# An antibody Fv against a pentapeptide repeat protein

A loop histidine, flanked by antibody tyrosines, is the landmark of this site on a pentapeptide repeat-containing protein from a Chloroflexota bacterium. All structures and binding effects described here are computed, and none has been measured.

Target sequence: MLDKEQLRILLMGSDEWNTWRAGEKYLSGIAVTPELEKAHLNNLDLSHADLSGANLLLADLRGADLRGADLSQANLRGADLSKAYLGGAVLHETVFELTTFRETDFSYCKMQSTVLFNCDIRDCRGLLEVDHEGPSYINKETIRKSADFIPLRFLLELGAFDNLPSCKKNI

Starting antibody: VH: EVQLQQSGAELVRAGSSVKMSCKASGYTDPSYLLNWVKQRPGQGLEWIGYIHPYYGITKYNEKFKGKTTLTVDKSSSTAYMQLRSLTSEDSAVYFCARFLTTPSSPEDDYWGQGTTLTVSS VL: DIQMTQTTSSLSASLGDRVTISCRASQDISDRLNWYQQKPDGTVSLLIYYASRLYSGVPSRFSGSGSGTDYSLTISNLEQEDIATYFCQQHRNYRFTFGGGTKLEIK

Co-folded model of the target and the binder:
Amino acid sequence: MLDKEQLRILLMGSDEWNTWRAGEKYLSGIAVTPELEKAHLNNLDLSHADLSGANLLLADLRGADLRGADLSQANLRGADLSKAYLGGAVLHETVFELTTFRETDFSYCKMQSTVLFNCDIRDCRGLLEVDHEGPSYINKETIRKSADFIPLRFLLELGAFDNLPSCKKNI
Amino acid sequence: EVQLQQSGAELVRAGSSVKMSCKASGYTDPSYLLNWVKQRPGQGLEWIGYIHPYYGITKYNEKFKGKTTLTVDKSSSTAYMQLRSLTSEDSAVYFCARFLTTPSSPEDDYWGQGTTLTVSS
Amino acid sequence: DIQMTQTTSSLSASLGDRVTISCRASQDISDRLNWYQQKPDGTVSLLIYYASRLYSGVPSRFSGSGSGTDYSLTISNLEQEDIATYFCQQHRNYRFTFGGGTKLEIK
Repeated sequence: MLDKEQLRILLMGSDEWNTWRAGEKYLSGIAVTPELEKAHLNNLDLSHADLSGANLLLADLRGADLRGADLSQANLRGADLSKAYLGGAVLHETVFELTTFRETDFSYCKMQSTVLFNCDIRDCRGLLEVDHEGPSYINKETIRKSADFIPLRFLLELGAFDNLPSCKKNI
Repeated sequence: EVQLQQSGAELVRAGSSVKMSCKASGYTDPSYLLNWVKQRPGQGLEWIGYIHPYYGITKYNEKFKGKTTLTVDKSSSTAYMQLRSLTSEDSAVYFCARFLTTPSSPEDDYWGQGTTLTVSS
Repeated sequence: DIQMTQTTSSLSASLGDRVTISCRASQDISDRLNWYQQKPDGTVSLLIYYASRLYSGVPSRFSGSGSGTDYSLTISNLEQEDIATYFCQQHRNYRFTFGGGTKLEIK
């Protein structure tokens, strides 16, 4: 679901968005879920935006600058991140399923319990520069779609060969 | 190739209003912000505001909030800028433009040809 | 409201020279800076984006540098076609402001 008032705030820039996010958390004690399903966010400067918990299902993020953004617990199922910049982004418990990653830059993003299900990651840049803050989840279909082009060290740092936990609670 | 086609020169009396247009032609991505820029004769460039062509969401330079209104007709891919309560200070060339604002895609910055507005007393 | 200052309003140089045009922001803009060229006919084109990246089709004699609040455009090996006014533009948080411009003339 797309919340047009939240989208208006996000389009004012990350500083305005983050001020709103902080104000909502302070006043209510409960973080409001950013509702950005199918939003057109391509080629926007979303750097350092607090997108934690955001519903970004099927969002268009092609070419977006997400450097330093907080995407913890965000739902990016079906989103298009082609040519997006995730440098320094926080991907804790972030869900990537059927997400498009053509030329996506992962350099220095922070992964912990990050979900990579049914994705093709062969064209990603910076996989060897990812900051692995704990194990993450990659399913066999992602490995199959990407197999010849995923750096072995990336797979080892994810913990991929010894643990393929269920993600039903997160799906 | 994207081109921004702006409406023709305007000569108007002080105190009146004017509405000028900016139409995208060729392949366009409706998600890029469309900016408006003022340039007085022999002077620099001054940002007026933007409009999101798909959502119609606007942001204005505070200097121009009471002076300008930005709208869009997305069925025709045409954006409009209205200037009200015209004075000689409003005599300028007005550009519409899409600014490159991320480190991606080196082909997404383009400007219209400009619309010259002359305000007569 | 971020102010952009180009202290040099005009500049004369010879063909083949190297010139540097400076731009200072009133606060950190984290490389959200574009350099534009405006030809005498009024045409505006992007030269450098994100402080230092060369825009498609722009000759390599143009380069950008700087960080934080201080940025520069360098034109090496000046050519006749480089007669223009050069503007910096910051775009942090979609609050666009331009420098006052530097008019370049060839002696």

Numbering runs sequentially along each chain. Antibody residues carry VH or VL, and unprefixed residues, such as that histidine, His40, belong to the target. Each variant is built on the running best and compared with it.

## CDR-L3 and the surrounding loops

What happens with VH Tyr32 to Leu, VH Pro103 to Asn and VL Tyr94 to Leu together?

The variant is predicted to bind far worse, and the model cannot place it reliably. The original residues touch Asn43, Asp65 and Tyr85 through VH, and Gly13, Leu44 and Asp45 through VL. No single replacement can be blamed.

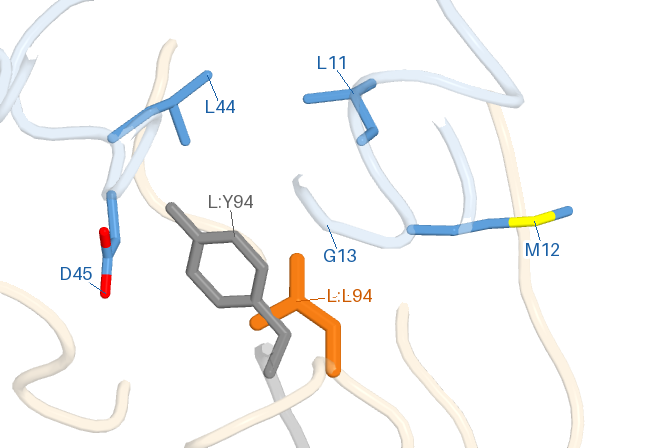
VL Tyr94 to Leu near Gly13, Leu44 and Asp45, with the old side chain gray, the new one orange and target residues blue. Each close-up shows one of several predicted models, with close polar atoms joined by dashes; the description keeps to bonds found in a majority of the models.

What does VL Tyr94 to Asn do alone?

Predicted binding is about the same, so the starting design stays. Packing on Gly13, Leu44 and Asp45 and a hydrogen bond to the Asp45 backbone give way to a bond with the Leu11 backbone. VH Leu33 now meets Leu44, perhaps compensating for the missing ring.

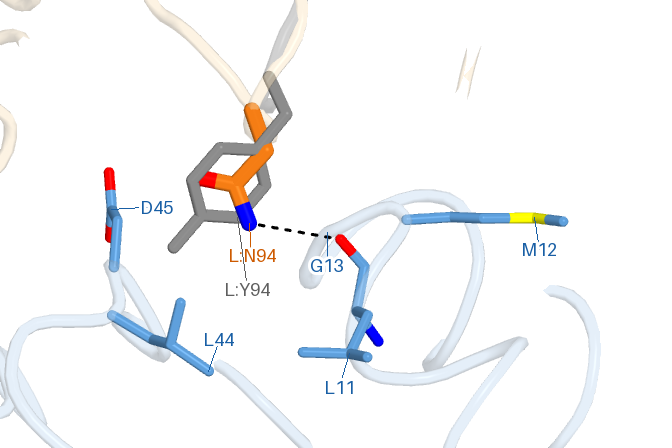
VL Tyr94 to Asn near Leu11, Gly13, Leu44 and Asp45.

How do VH Tyr50 to Lys, VH Pro103 to Thr and VL Arg32 to Gln fare?

The variant is far less likely to bind, by the model, and has no dependable pose. The original residues supply a hydrogen bond to the Leu11 backbone, packing on Asp65 and Tyr85, and a salt bridge to Asp45, respectively. Neutral glutamine cannot keep that bridge, though its share of the loss is unknown.

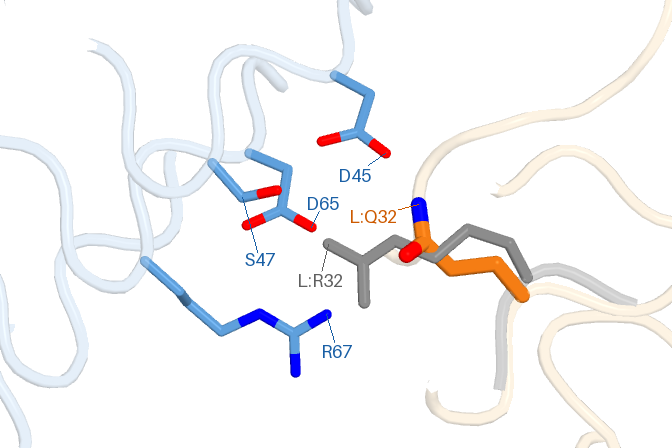
VL Arg32 to Gln, laid onto the earlier pose, near Asp45, Ser47, Asp65 and Arg67.

What about VH Ser31 to Ile, VH Tyr32 to Phe and VL Tyr94 to Asn?

This combination is predicted to boost binding, and all three replacements enter the running best. In CDR-H1, VH Ile31 keeps the packing on His40 but loses serine's hydrogen bond to Asn42, and VH Phe32 lets go of Asn43. VL Asn94 again bonds to the Leu11 backbone, VH Leu33 meets Leu44, and VH His52 gains a bond to the His40 backbone. Since the asparagine alone changes little, the CDR-H1 pair probably contributes, but their roles cannot be separated.

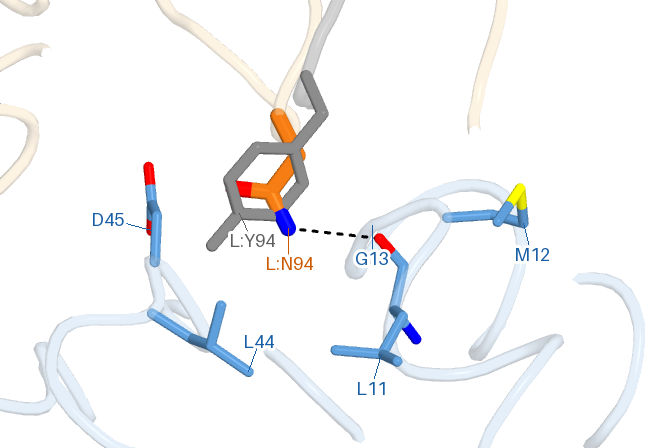
VL Tyr94 to Asn near Leu11, Met12, Leu44 and Asp45.

What follows from VL Asn94 to Ala?

Predicted binding is worse. Alanine touches Met12 but cannot replace the hydrogen bond to the Leu11 backbone. VH Lys59 and VL Asn93 also lose bonds to the backbone of Met12 and Ser14, suggesting that a polar side chain here helps seat its neighbors.

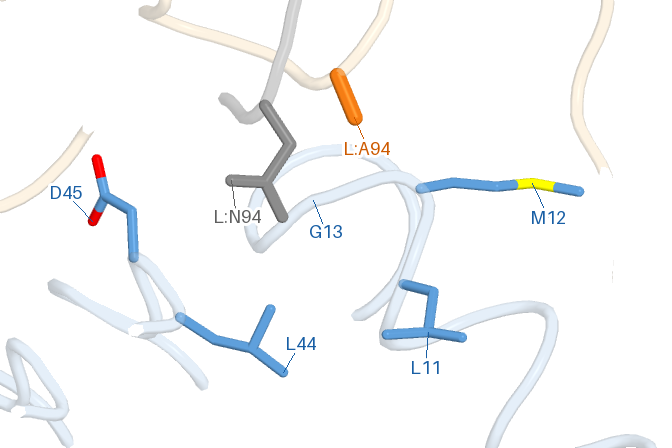
VL Asn94 to Ala near Leu11, Met12 and Gly13.

## CDR-H1 opposite Leu44

What is the effect of VH Leu33 to Asp?

It is predicted to diminish binding sharply, leaving no trustworthy pose. Leucine rests against Leu44, and a charge beside that nonpolar side chain is probably costly to bury.

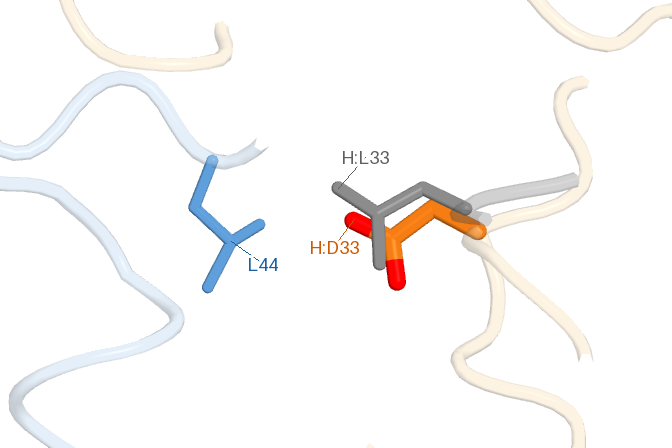
VH Leu33 to Asp near Leu44.

And VH Leu33 to Ser?

This variant is less likely to bind, by the model. Serine seems too short to hold Leu44, and VH His52 loses its bond to the His40 backbone. New contacts from VH Lys59 and VL Asn93 to Glu16 do not make up the difference.

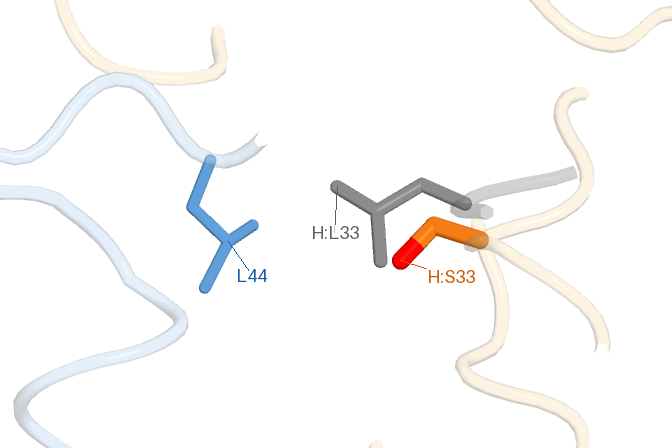
VH Leu33 to Ser near Leu44.

## CDR-H2 and its neighbors

What comes of VH Tyr55 to Arg, VH Ser104 to Thr and VL Arg32 to Thr?

Predicted binding is far worse, with no reliable placement. VH Tyr55 normally covers Leu2, Leu7 and His40, VH Ser104 touches Tyr85, and VL Arg32 pairs with Asp45 and Asp65. Putting charge on a nonpolar patch and removing it from an acidic one could both hurt.

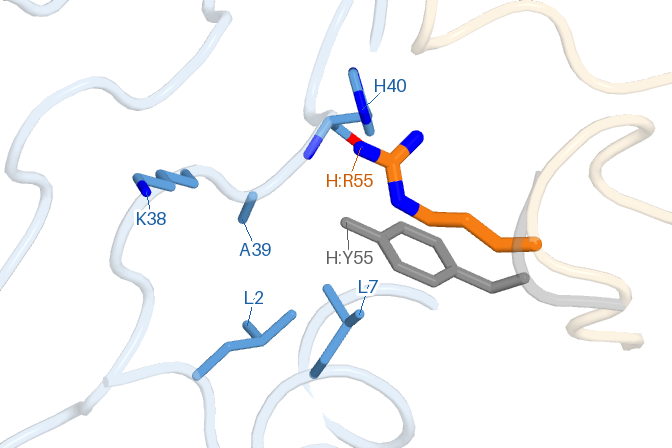
VH Tyr55 to Arg, laid onto the earlier pose, near Leu2, Leu7 and His40.

How do VH Leu33 to Gln, VH Ile57 to Val and VL Asn93 to Arg combine?

They are predicted to diminish binding greatly. Glutamine still touches Leu44, while valine keeps Arg8 and Leu11 but loses Leu7. Arginine trades hydrogen bonds to the Ser14 and Asp15 backbone for a salt bridge to Asp15, and VL Arg92 loses its own bridge there. The individual effects remain unresolved.

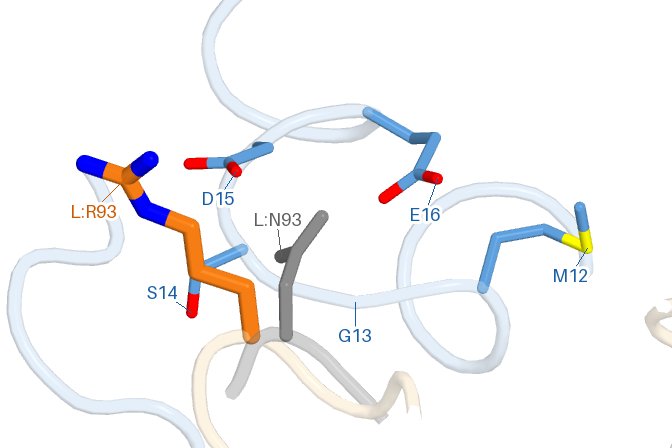
VL Asn93 to Arg near Gly13, Ser14 and Asp15.

What does VH Leu33 to Trp do?

The model makes this variant far less likely to bind. Tryptophan reaches Leu11 as well as Leu44, but VH His52 and VL Asn94 lose their contacts with Leu11. The large ring probably crowds a space that leucine fits.

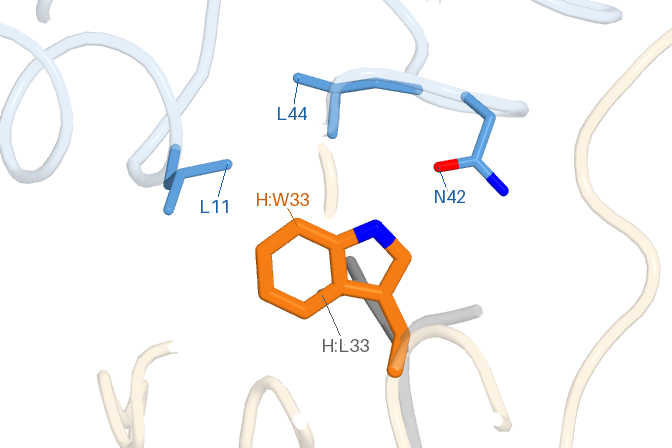
VH Leu33 to Trp near Leu11, Asn42 and Leu44.

What about VH Ile57 to Val by itself?

It is predicted to bind better and joins the running best. Valine gives up Leu7 but stays on Arg8 and Leu11, while Glu16 gains a salt bridge from VH Lys59 and a hydrogen bond from VL Asn93. The smaller side chain may let the loop settle more favorably. The earlier loss in a variant containing this valine therefore probably comes from its companions.

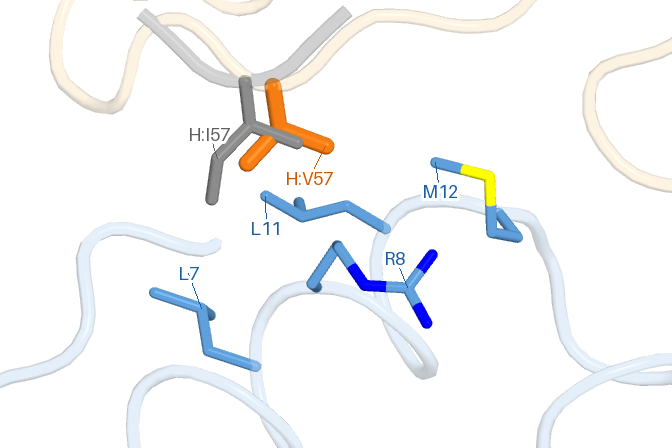
VH Ile57 to Val near Leu7, Arg8 and Leu11.

Where do VH Asp29 to Asn, VH Lys59 to Tyr and VL Arg92 to His lead?

The variant is predicted to bind much worse. VH Asn29 leans on Arg62, which aspartate only grazes. VH Tyr59 still touches Met12 but loses the backbone bond there and the bridge to Glu16, and VL His92 drops the bridge to Asp15. Removing positive charge opposite these acids is a plausible cause, though not isolated.

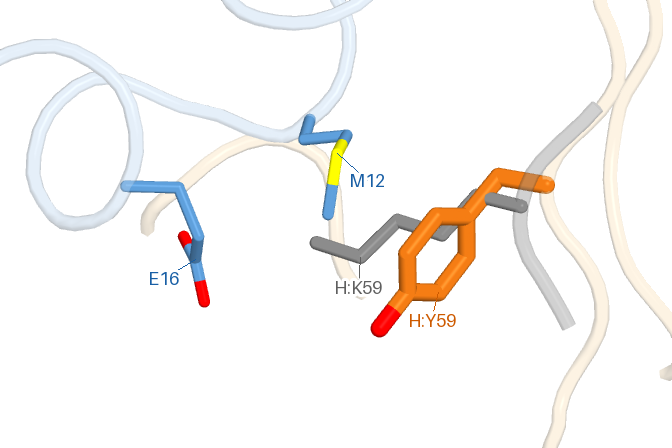
VH Lys59 to Tyr near Met12 and Glu16.

And VH Asp29 to Pro, VH Tyr54 to Gln and VL Asn93 to Lys?

Predicted binding diminishes steeply. Proline loses the faint contact with Arg62, and glutamine only brushes His40, where tyrosine packs. Lysine bridges to Asp15 but gives up asparagine's bonds to Ser14, Asp15 and Glu16. VL Arg92 again loses its bridge, hinting at competition for one acid, although any of the replacements could be responsible.

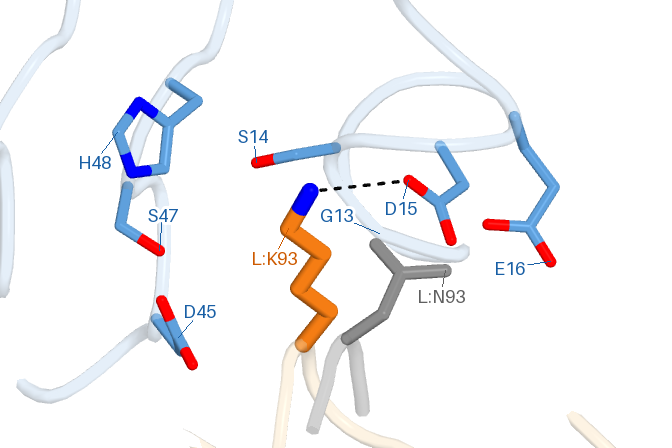
VL Asn93 to Lys near Ser14, Asp15 and Glu16.

## The CDR3 loops and the His40 edge

How does VL Asn94 to Phe fare?

It is less likely to bind, by the model. Phenylalanine packs against Leu11, Met12, Gly13, Leu44 and Asp45, where asparagine now makes only light contact, yet VH Lys59 and VL Asn93 lose Glu16. Tyrosine and asparagine perform alike earlier, so missing polarity may matter more than size.

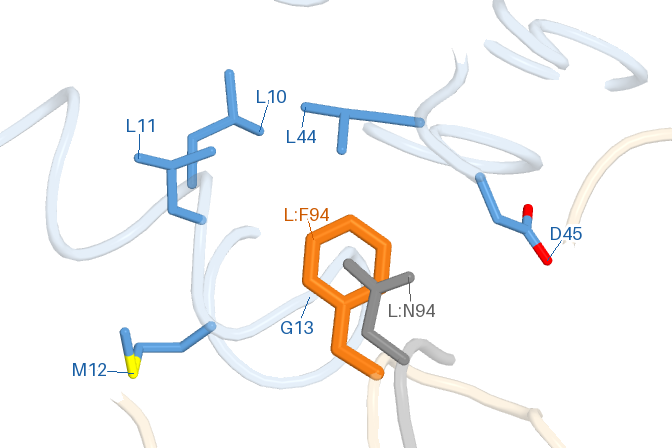
VL Asn94 to Phe near Leu11, Met12, Gly13, Leu44 and Asp45.

What changes with VH Thr102 to Ile?

Predicted binding is essentially unchanged, and threonine stays. Both of these branched side chains lie against Asp65. VH Pro103 gains contact with Arg67, while VL Arg32 loses its bridge to Asp45 and VL Tyr50 its bond to Asp65, an apparently even trade.

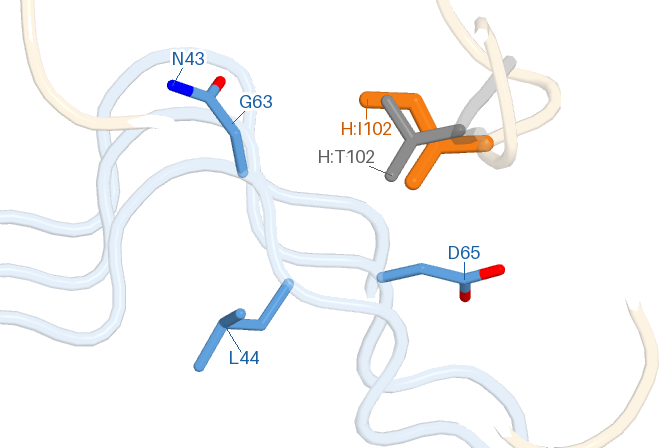
VH Thr102 to Ile near Asn43, Gly63 and Asp65.

What results from VH Tyr50 to Leu, VL Arg32 to Leu and VL Asn93 to Arg?

The variant is far less likely to bind, by the model, and its position is uncertain. The leucines cannot reproduce the hydrogen bond to Leu11 or the bridges to Asp45 and Asp65, and asparagine's bonds along Ser14 to Glu16 are also at stake. Their separate costs are unknown.

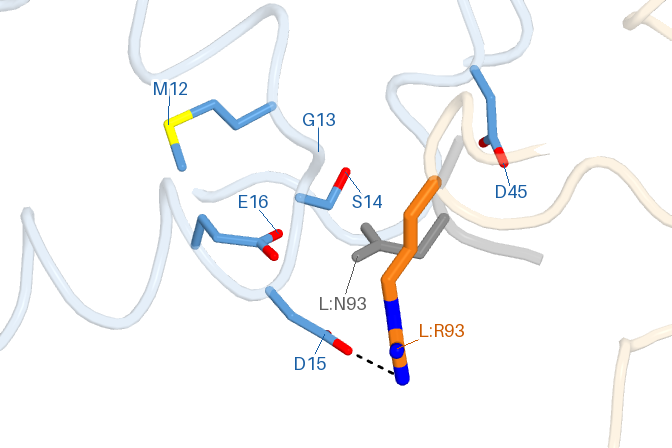
VL Asn93 to Arg near Ser14, Asp15 and Glu16.

What does VH Tyr54 to Arg do?

It is predicted to diminish binding severely. Arginine still lies against His40, but VH His52 loses its bond to the His40 backbone and VH Asp29 comes near the like-charged Asp60. A neutral ring may suit the histidine better, though these contacts hardly explain so large a drop.

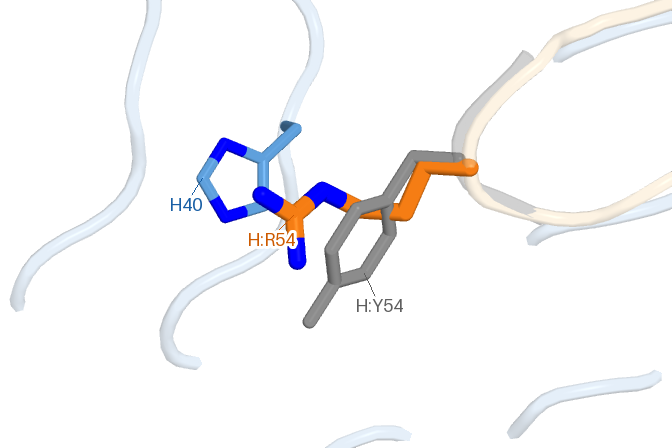
VH Tyr54 to Arg near His40.

## What this target wants

The best design carries VH Ser31 to Ile, VH Tyr32 to Phe, VH Ile57 to Val and VL Tyr94 to Asn. It is predicted to bind far better than the start, with a confidently modelled interface.

Final antibody: VH: EVQLQQSGAELVRAGSSVKMSCKASGYTDPIFLLNWVKQRPGQGLEWIGYIHPYYGVTKYNEKFKGKTTLTVDKSSSTAYMQLRSLTSEDSAVYFCARFLTTPSSPEDDYWGQGTTLTVSS VL: DIQMTQTTSSLSASLGDRVTISCRASQDISDRLNWYQQKPDGTVSLLIYYASRLYSGVPSRFSGSGSGTDYSLTISNLEQEDIATYFCQQHRNNRFTFGGGTKLEIK

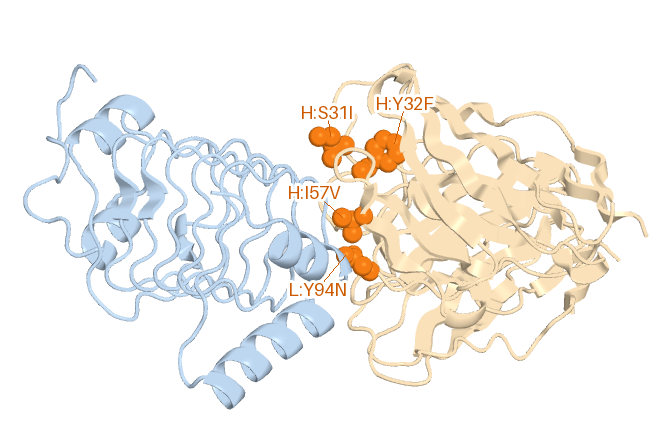
The final complex, with the target pale blue, the antibody pale orange and the side chains that differ from the start as orange spheres.

The predictions favor well-fitted nonpolar side chains on the target's leucines: VH Leu33 against Leu44, and the compact VH Val57 against Leu11 and Arg8. Around His40 they favor the ring of VH Tyr54, accompanied by VH Ile31, VH His52 and VH Tyr55. At VL position 94, a neutral polar side chain does best.

The modelled interface also pairs acids with bases: VL Arg32 with Asp45 and Asp65, VL Arg92 with Asp15, and VH Lys59 and VL Arg95 with Glu16. VH Tyr50 and VL Asn93 hydrogen-bond to the target backbone, and VH Pro103 and VH Ser104 rest on Tyr85. These look worth keeping, although none is tested alone. VH position 102 accepts threonine or isoleucine.

The predictions argue against charged, tiny or bulky residues at VH position 33, arginine at VH position 54, and purely nonpolar residues at VL position 94. Extra contact is not favored when it costs the interactions of neighboring residues.